Interviewer: The target is a Rap1a immunity protein domain-containing protein from Hyphomicrobiales.

Its sequence, possibly a single domain, is: MEISLLILTAATSGAEAQPATAKIVGLGATRCSQFSSDVQSNPAVRRDYLAWAQGYMSGILVGRPAGTDTGLDLNPPTFGLLTQLKFLEDHCAGNPSQDFSDAVEALYGRLRKEGRT

The starting minibinder, 75 residues long, is: SLTPEEKAERAERRAKLKKQFASLAKEFGELFGDSPYPEIFAGLAKAEPKDDAELLRAILKGFPEGEESYKRTKQ

The two are predicted to dock like this:
Amino acid sequence: MEISLLILTAATSGAEAQPATAKIVGLGATRCSQFSSDVQSNPAVRRDYLAWAQGYMSGILVGRPAGTDTGLDLNPPTFGLLTQLKFLEDHCAGNPSQDFSDAVEALYGRLRKEGRT
Amino acid sequence: SLTPEEKAERAERRAKLKKQFASLAKEFGELFGDSPYPEIFAGLAKAEPKDDAELLRAILKGFPEGEESYKRTKQ
């Protein structure tokens, strides 16, 4: 949560949810339906969304308590970047009203299952 | 405050992320051709943050939220 704000605050400076969550801005705030539409109309944007996803997950990892997810690989060979893209696209197709950052949080959880969390 | 063991564990996470950023720089260059992300990830891989706060600031600076992000959200 705080990691999401830190990632986006340097980009947007929009601090909002003091008690529980921070406002997500940038690509993470894009609705899943819009992400799906963007990818369909211009596949090159996949690189933008995937890069954002990697930065966001890196921020989550840095914010974990000591001993949590220490060895987590955010780009394992068993679940590489193209597989991660498909995961995000599938998640957003099934959840069009969510935000892209929700899909990225789901991806983080999937990578925890893939690795040693 | 963190114990010595917790500090060492956090330094290990930072070192692993540094290696991952170097790998991401290479893979983004191979998969996506001309884009800013190889340089962004390479810059993160070269950063020498002393603690997690410095690393988080570097990550946030490295990901442009600016014009590209706003263009997509302003449709």

Where does it sit?

Designer: On a largely helical surface. Target residues A51, G55 and S58 offer little bulk at the center, with hydrophobic L50, L61, V62 and L81 and polar R47, D48, Q54 and N75 around them. All structures and binding changes here are computed, with none measured.

Interviewer: The first candidate changes Q to Y at position 75, a binder loop residue with no stable target contact. Does that strengthen the hold?

Designer: No, predicted binding stays roughly where it was. Tyrosine finds no lasting partner either, so this end probably contributes little. The starting design remains the running best.

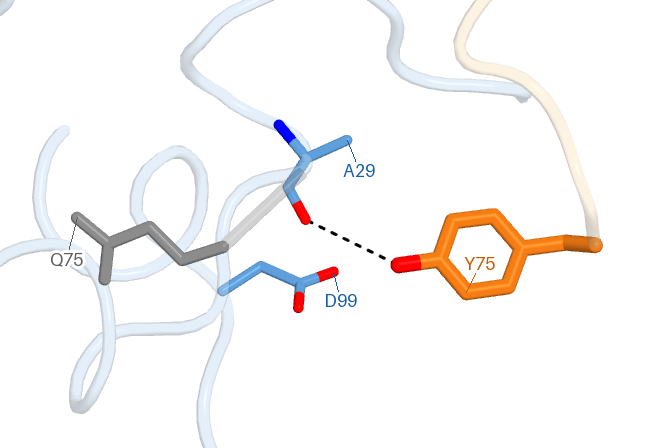
Q to Y at position 75 near target A29 and D99, with the old side chain gray and overlaid on the new pose, the new one orange and target residues blue. The close-ups each come from a single predicted structure, whose polar contacts are dashed; some don't hold up in repeat predictions, and the text doesn't count them.

Interviewer: In helix 1, binder L17 touches target S58 and L61, while binder L24 meets target Q54, N75 and L81. Could L to Q at position 17 with L to F at position 24 weaken the interaction?

Designer: Yes, the pair is predicted to weaken it and is dropped. Glutamine hydrogen-bonds to the backbone of target S58, phenylalanine adds target L74, and the binder shifts. Burying a polar group or accommodating a ring may be costly, but the effects cannot be separated.

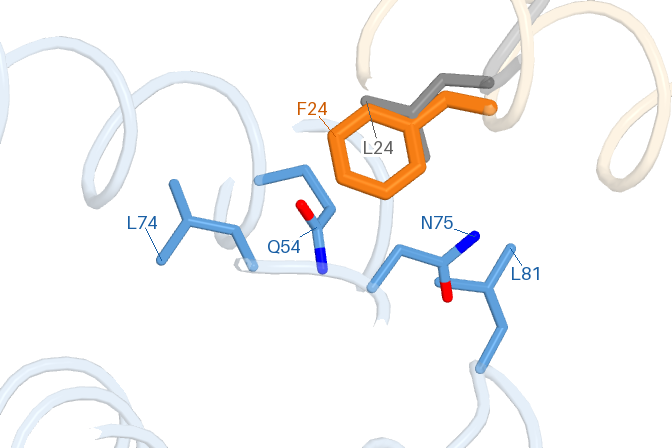
L to F at position 24, with target Q54, L74, N75 and L81.

Interviewer: In helix 3, binder I59 lies against target G55 and S58, and binder F63 against target A51 and G55. With I to P at position 59 and F to I at position 63, is binding less or more avid?

Designer: Far less avid, by prediction, and the binder has no reliable placement from which to read contacts. Proline may disrupt the helix and isoleucine may cover less surface, though neither can be blamed alone.

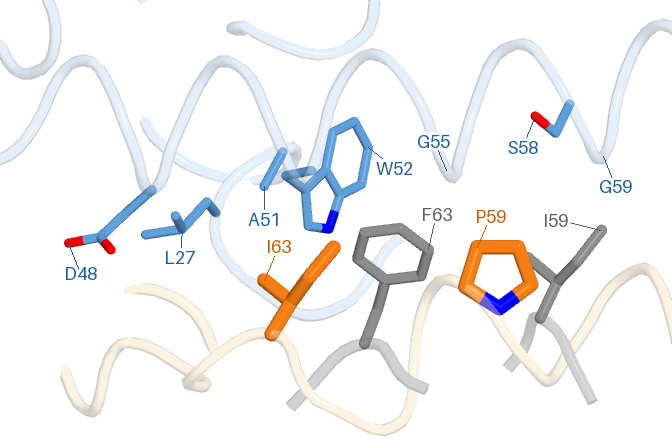
I to P at position 59 and F to I at position 63, with target A51, W52, G55 and S58.

Interviewer: Binder F28, in helix 1, rests on target L50, A51 and L81. Does F to E at position 28 strengthen the hold?

Designer: No, predicted binding gets much weaker. The binder moves, and glutamate only grazes those residues and target R47. This hydrophobic patch probably suits a ring far better than a charge, even with arginine nearby.

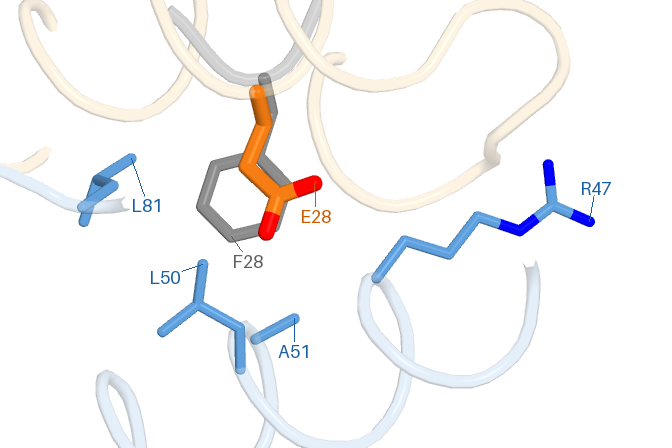
F to E at position 28, with target R47, L50, A51 and L81.

Interviewer: Could L to Y at position 24, replacing the leucine against target Q54, N75 and L81, weaken the interaction?

Designer: Yes, it is expected to. Tyrosine keeps those contacts and hydrogen-bonds to target Q54 and the backbone of L74, so the contacts alone don't explain the loss. Both candidates with a ring here fare worse, suggesting that leucine's size fits better.

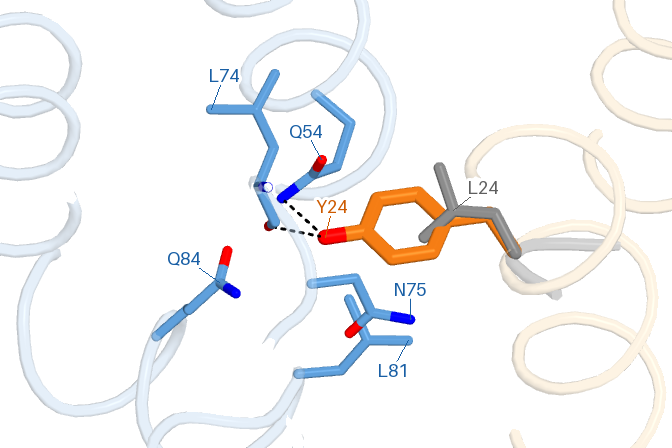
L to Y at position 24, with target Q54, L74, N75 and L81.

Interviewer: Binder E65, in helix 3, just brushes target V25 and G26. Does E to K at position 65 make it bind less or more avidly than the running best?

Designer: About equally avidly, in the model. Lysine has no consistent partner, which may explain why reversing the charge matters little. Binder D34 gains a salt bridge with target R47, without evident benefit.

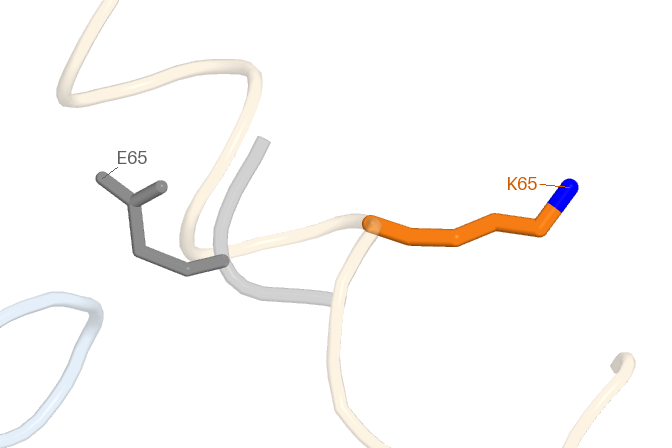
E to K at position 65, with the old binder overlaid on the new pose and no target residue close enough to draw.

Interviewer: Binder Y37, in helix 2, touches target R47, D48 and A51 and hydrogen-bonds to that aspartate. Does Y to V at position 37 strengthen the hold?

Designer: No, computed binding is about the same. The pose shifts and valine touches only target A51, so the ring and its hydrogen bond seem dispensable. The starting design is still the running best.

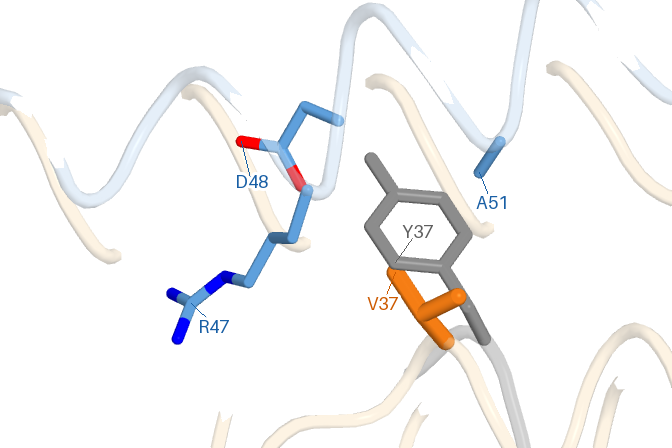
Y to V at position 37, with target R47, D48 and A51.

Interviewer: Binder Q20, in helix 1, touches target D73 and hydrogen-bonds to the backbone of target L72 and L74. Could Q to H at position 20 weaken the interaction?

Designer: Unlikely; it is predicted to strengthen it. The binder resettles, with histidine hydrogen-bonding to target Q54 and lying against L74 and N75. A compact polar ring may suit this junction of helix and loop by bonding and packing at once. The change carries forward.

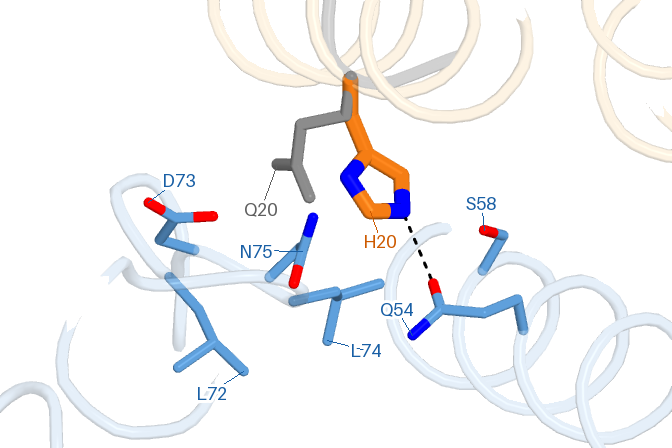
Q to H at position 20, with target Q54, L72, D73, L74 and N75.

Interviewer: Binder F63 now contacts target A51, W52 and G55. With F to M at position 63, is binding less or more avid?

Designer: Predicted binding is about equal, so phenylalanine stays. Methionine keeps target W52 and G55. As the pose adjusts, binder P64 gains target L27, D48 and W52, while binder F41 loses target Q54. These may cancel out.

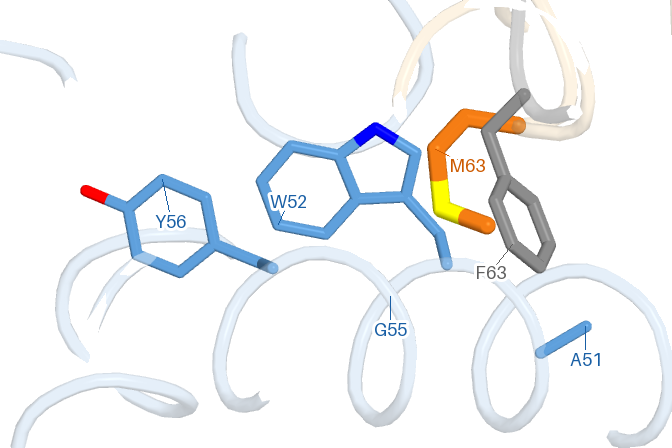
F to M at position 63, with target A51, W52, G55 and Y56.

Interviewer: Does F to D at position 63, on that same patch, strengthen the hold?

Designer: No, modelled binding gets weaker. Aspartate hardly reaches target W52, the binder shifts, and its F41 again loses target Q54. Methionine tolerates that loss, so the likelier problem is a short, charged side chain where nonpolar packing is needed.

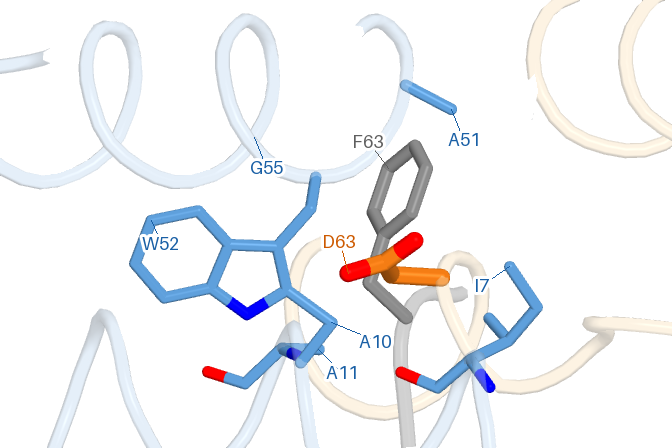
F to D at position 63, with target A51, W52 and G55.

Interviewer: Could I to N at position 59, replacing the isoleucine over target G55 and S58, weaken the interaction?

Designer: Yes, weakening is predicted. In a shifted pose, asparagine touches target G55 and hydrogen-bonds to its backbone but loses S58. The bond probably fails to repay the lost packing and the cost of stripping water from an amide.

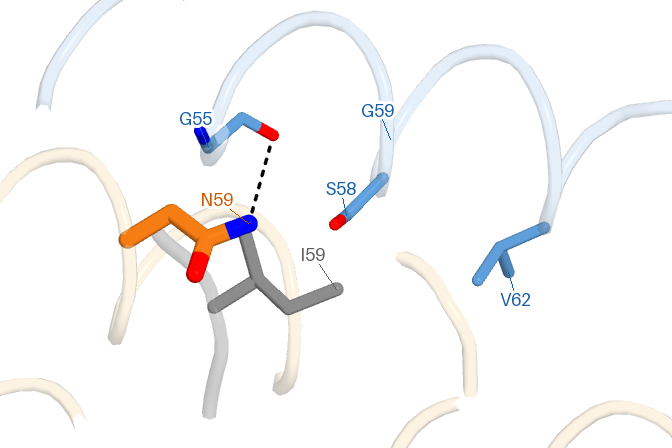
I to N at position 59, with target G55, S58, G59 and V62.

Interviewer: Binder G66, in helix 3, only skims target A11 and G26. Does G to I at position 66 make it bind less or more avidly?

Designer: More avidly, by prediction, and this becomes the running best. The binder repositions, with isoleucine against target W52, G55 and Y56. Binder S69 also meets target W52 and Y56, and binder Y70 hydrogen-bonds to the latter's backbone. Isoleucine likely supplies missing hydrophobic surface, and replacing glycine may steady the helix.

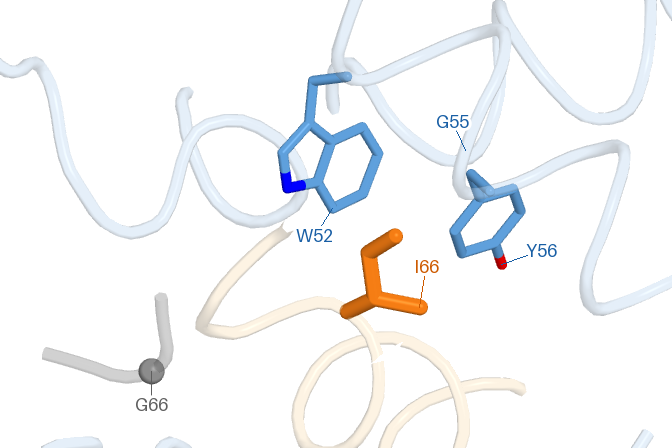
G to I at position 66, with target W52, G55 and Y56 and the old binder overlaid on the new pose.

Interviewer: Binder E68, also in helix 3, has no persistent target contact. Does E to T at position 68 strengthen the hold?

Designer: No, expected binding stays roughly level, probably because threonine doesn't engage the target either. Glutamate stays.

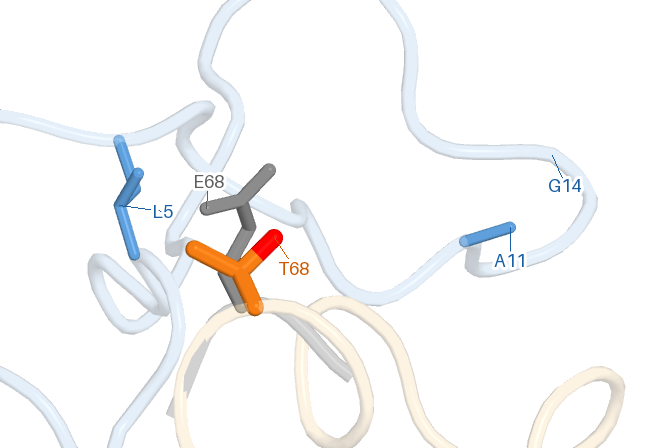
E to T at position 68, with target L5, A11 and G14.

Interviewer: With binder I66 in place, F63 still touches target A51, W52 and G55. Could F to M at position 63 weaken the interaction in this setting?

Designer: Unlikely; the model has it strengthening binding, and it is kept. Methionine rests on target W52 and the pose shifts, with binder I66 trading target G55 for D48 and A51. The same change is neutral with glycine at position 66, so a flexible side chain may help by letting the neighboring isoleucine settle.

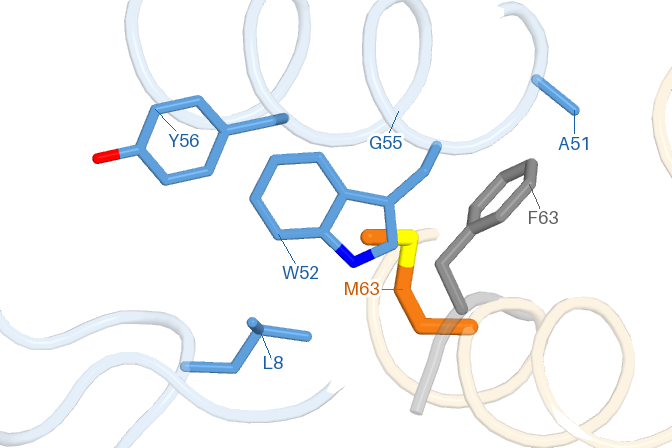
F to M at position 63, with target L8, A51, W52, G55 and Y56.

Interviewer: Binder L60, in helix 3, currently lacks a stable target contact. With L to Q at position 60, is binding less or more avid?

Designer: About equally avid, as computed. Glutamine reaches target T9 while binder F32 loses target L85, apparently a minor exchange at the edges of the site. Leucine stays.

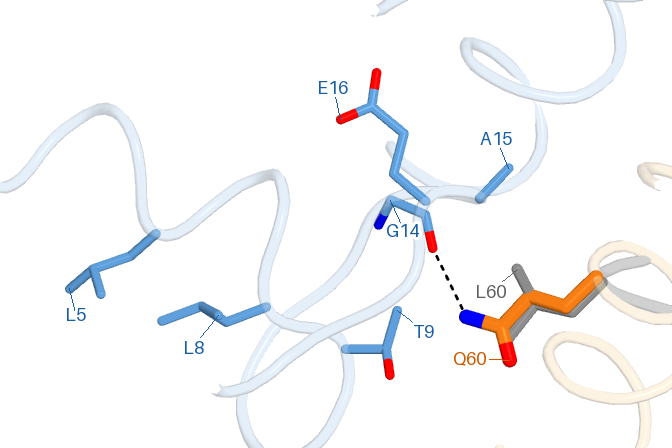
L to Q at position 60, with target L5, L8 and T9.

Interviewer: Binder R13, in helix 1, touches target L61, V62 and T70 and hydrogen-bonds to the backbone of target L61, V62 and R64. Does R to F at position 13 strengthen the hold?

Designer: No, predicted binding hardly moves, and the change is left out. Phenylalanine keeps the packing without the hydrogen bonds, suggesting that those bonds bring little net benefit.

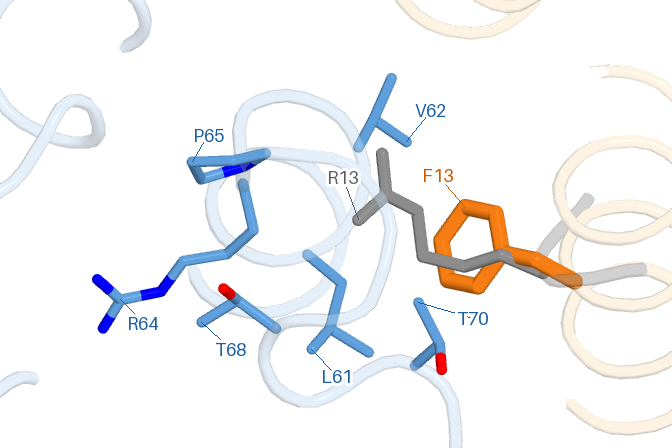
R to F at position 13, with target L61, V62, R64 and T70.

Interviewer: Take that same arginine, plus binder Y37 against target R47, D48 and A51. Could R to V at position 13 with Y to V at position 37 weaken the interaction?

Designer: Unlikely; together they are predicted to strengthen it, and both carry forward. Binder V13 touches target T70, and binder V37 touches target R47 and A51. Binder R10 now hydrogen-bonds to the backbone of target V62, while binder F41 and M63 gain target Q54 and Y56, respectively. Smaller side chains may let others approach. Neither change earns the credit alone, since V13 never appears separately and V37 is neutral in an earlier setting.

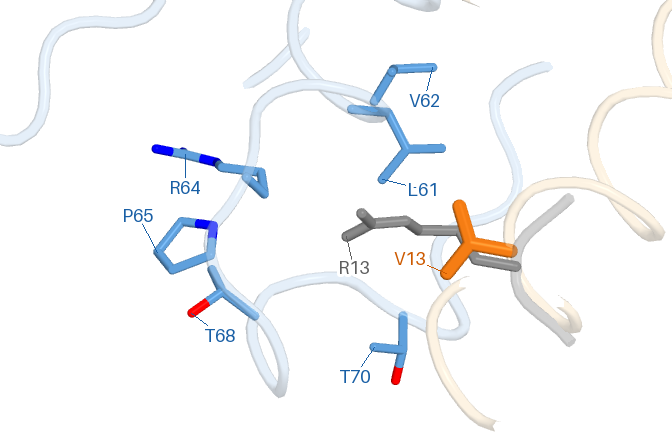
R to V at position 13, with target L61, V62, R64 and T70.

Interviewer: Binder E27, in helix 1, hydrogen-bonds to target N75 and touches target L81. Does E to L at position 27 make it bind less or more avidly?

Designer: About equally avidly, in the prediction, so glutamate stays. Leucine keeps target L81 but gives up the bond. Binder F32 gains target L82 while binder F41 loses target Q54, possibly an even trade.

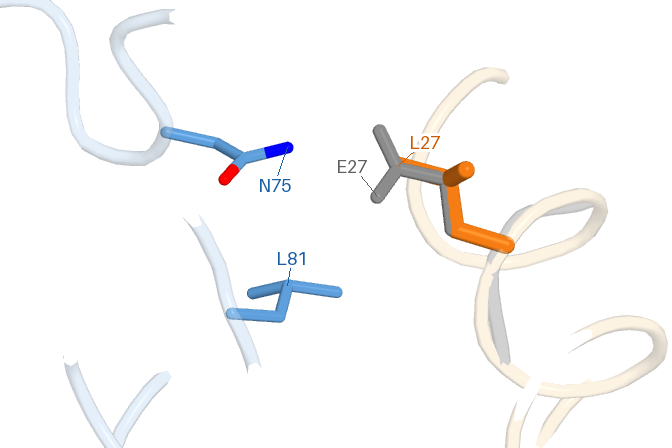
E to L at position 27, with target N75 and L81.

Interviewer: Which candidate ranks best overall?

Designer: The one combining R to V at position 13, Q to H at position 20, Y to V at position 37, F to M at position 63 and G to I at position 66. Its predicted binding is far better than the starting design's, and its interface is modelled with confidence.

Its sequence is: SLTPEEKAERAEVRAKLKKHFASLAKEFGELFGDSPVPEIFAGLAKAEPKDDAELLRAILKGMPEIEESYKRTKQ

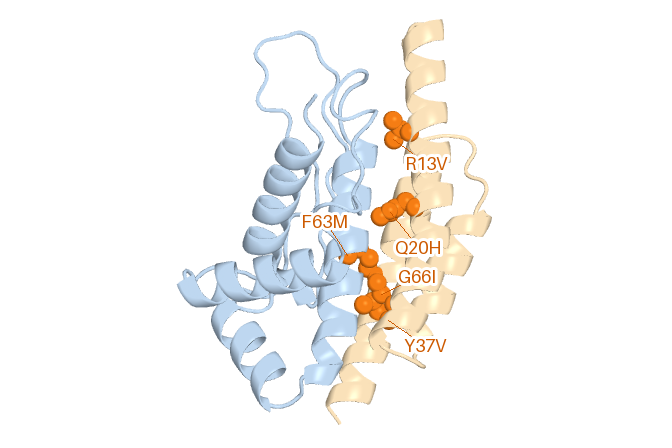
The whole final complex, with the target pale blue, the binder pale orange and side chains that differ from the start as orange spheres.

Interviewer: What does this target want from a binder?

Designer: The predictions favor a hydrophobic center. That means binder F28 on target L50, A51 and L81, binder I59 over target G55 and S58, and flexible binder M63 with I66 around target W52. Beside it, they favor histidine at binder position 20, bonding to target Q54, and leucine at 24. Small valines at binder positions 13 and 37 are favored as a pair.

They argue against acidic residues at binder positions 28 and 63, asparagine at 59 and tyrosine at 24, and less certainly against proline in helix 3. The changes at binder positions 27, 60, 65, 68 and 75 make little difference. Overall, the predictions favor well-fitted nonpolar packing more consistently than extra hydrogen bonds.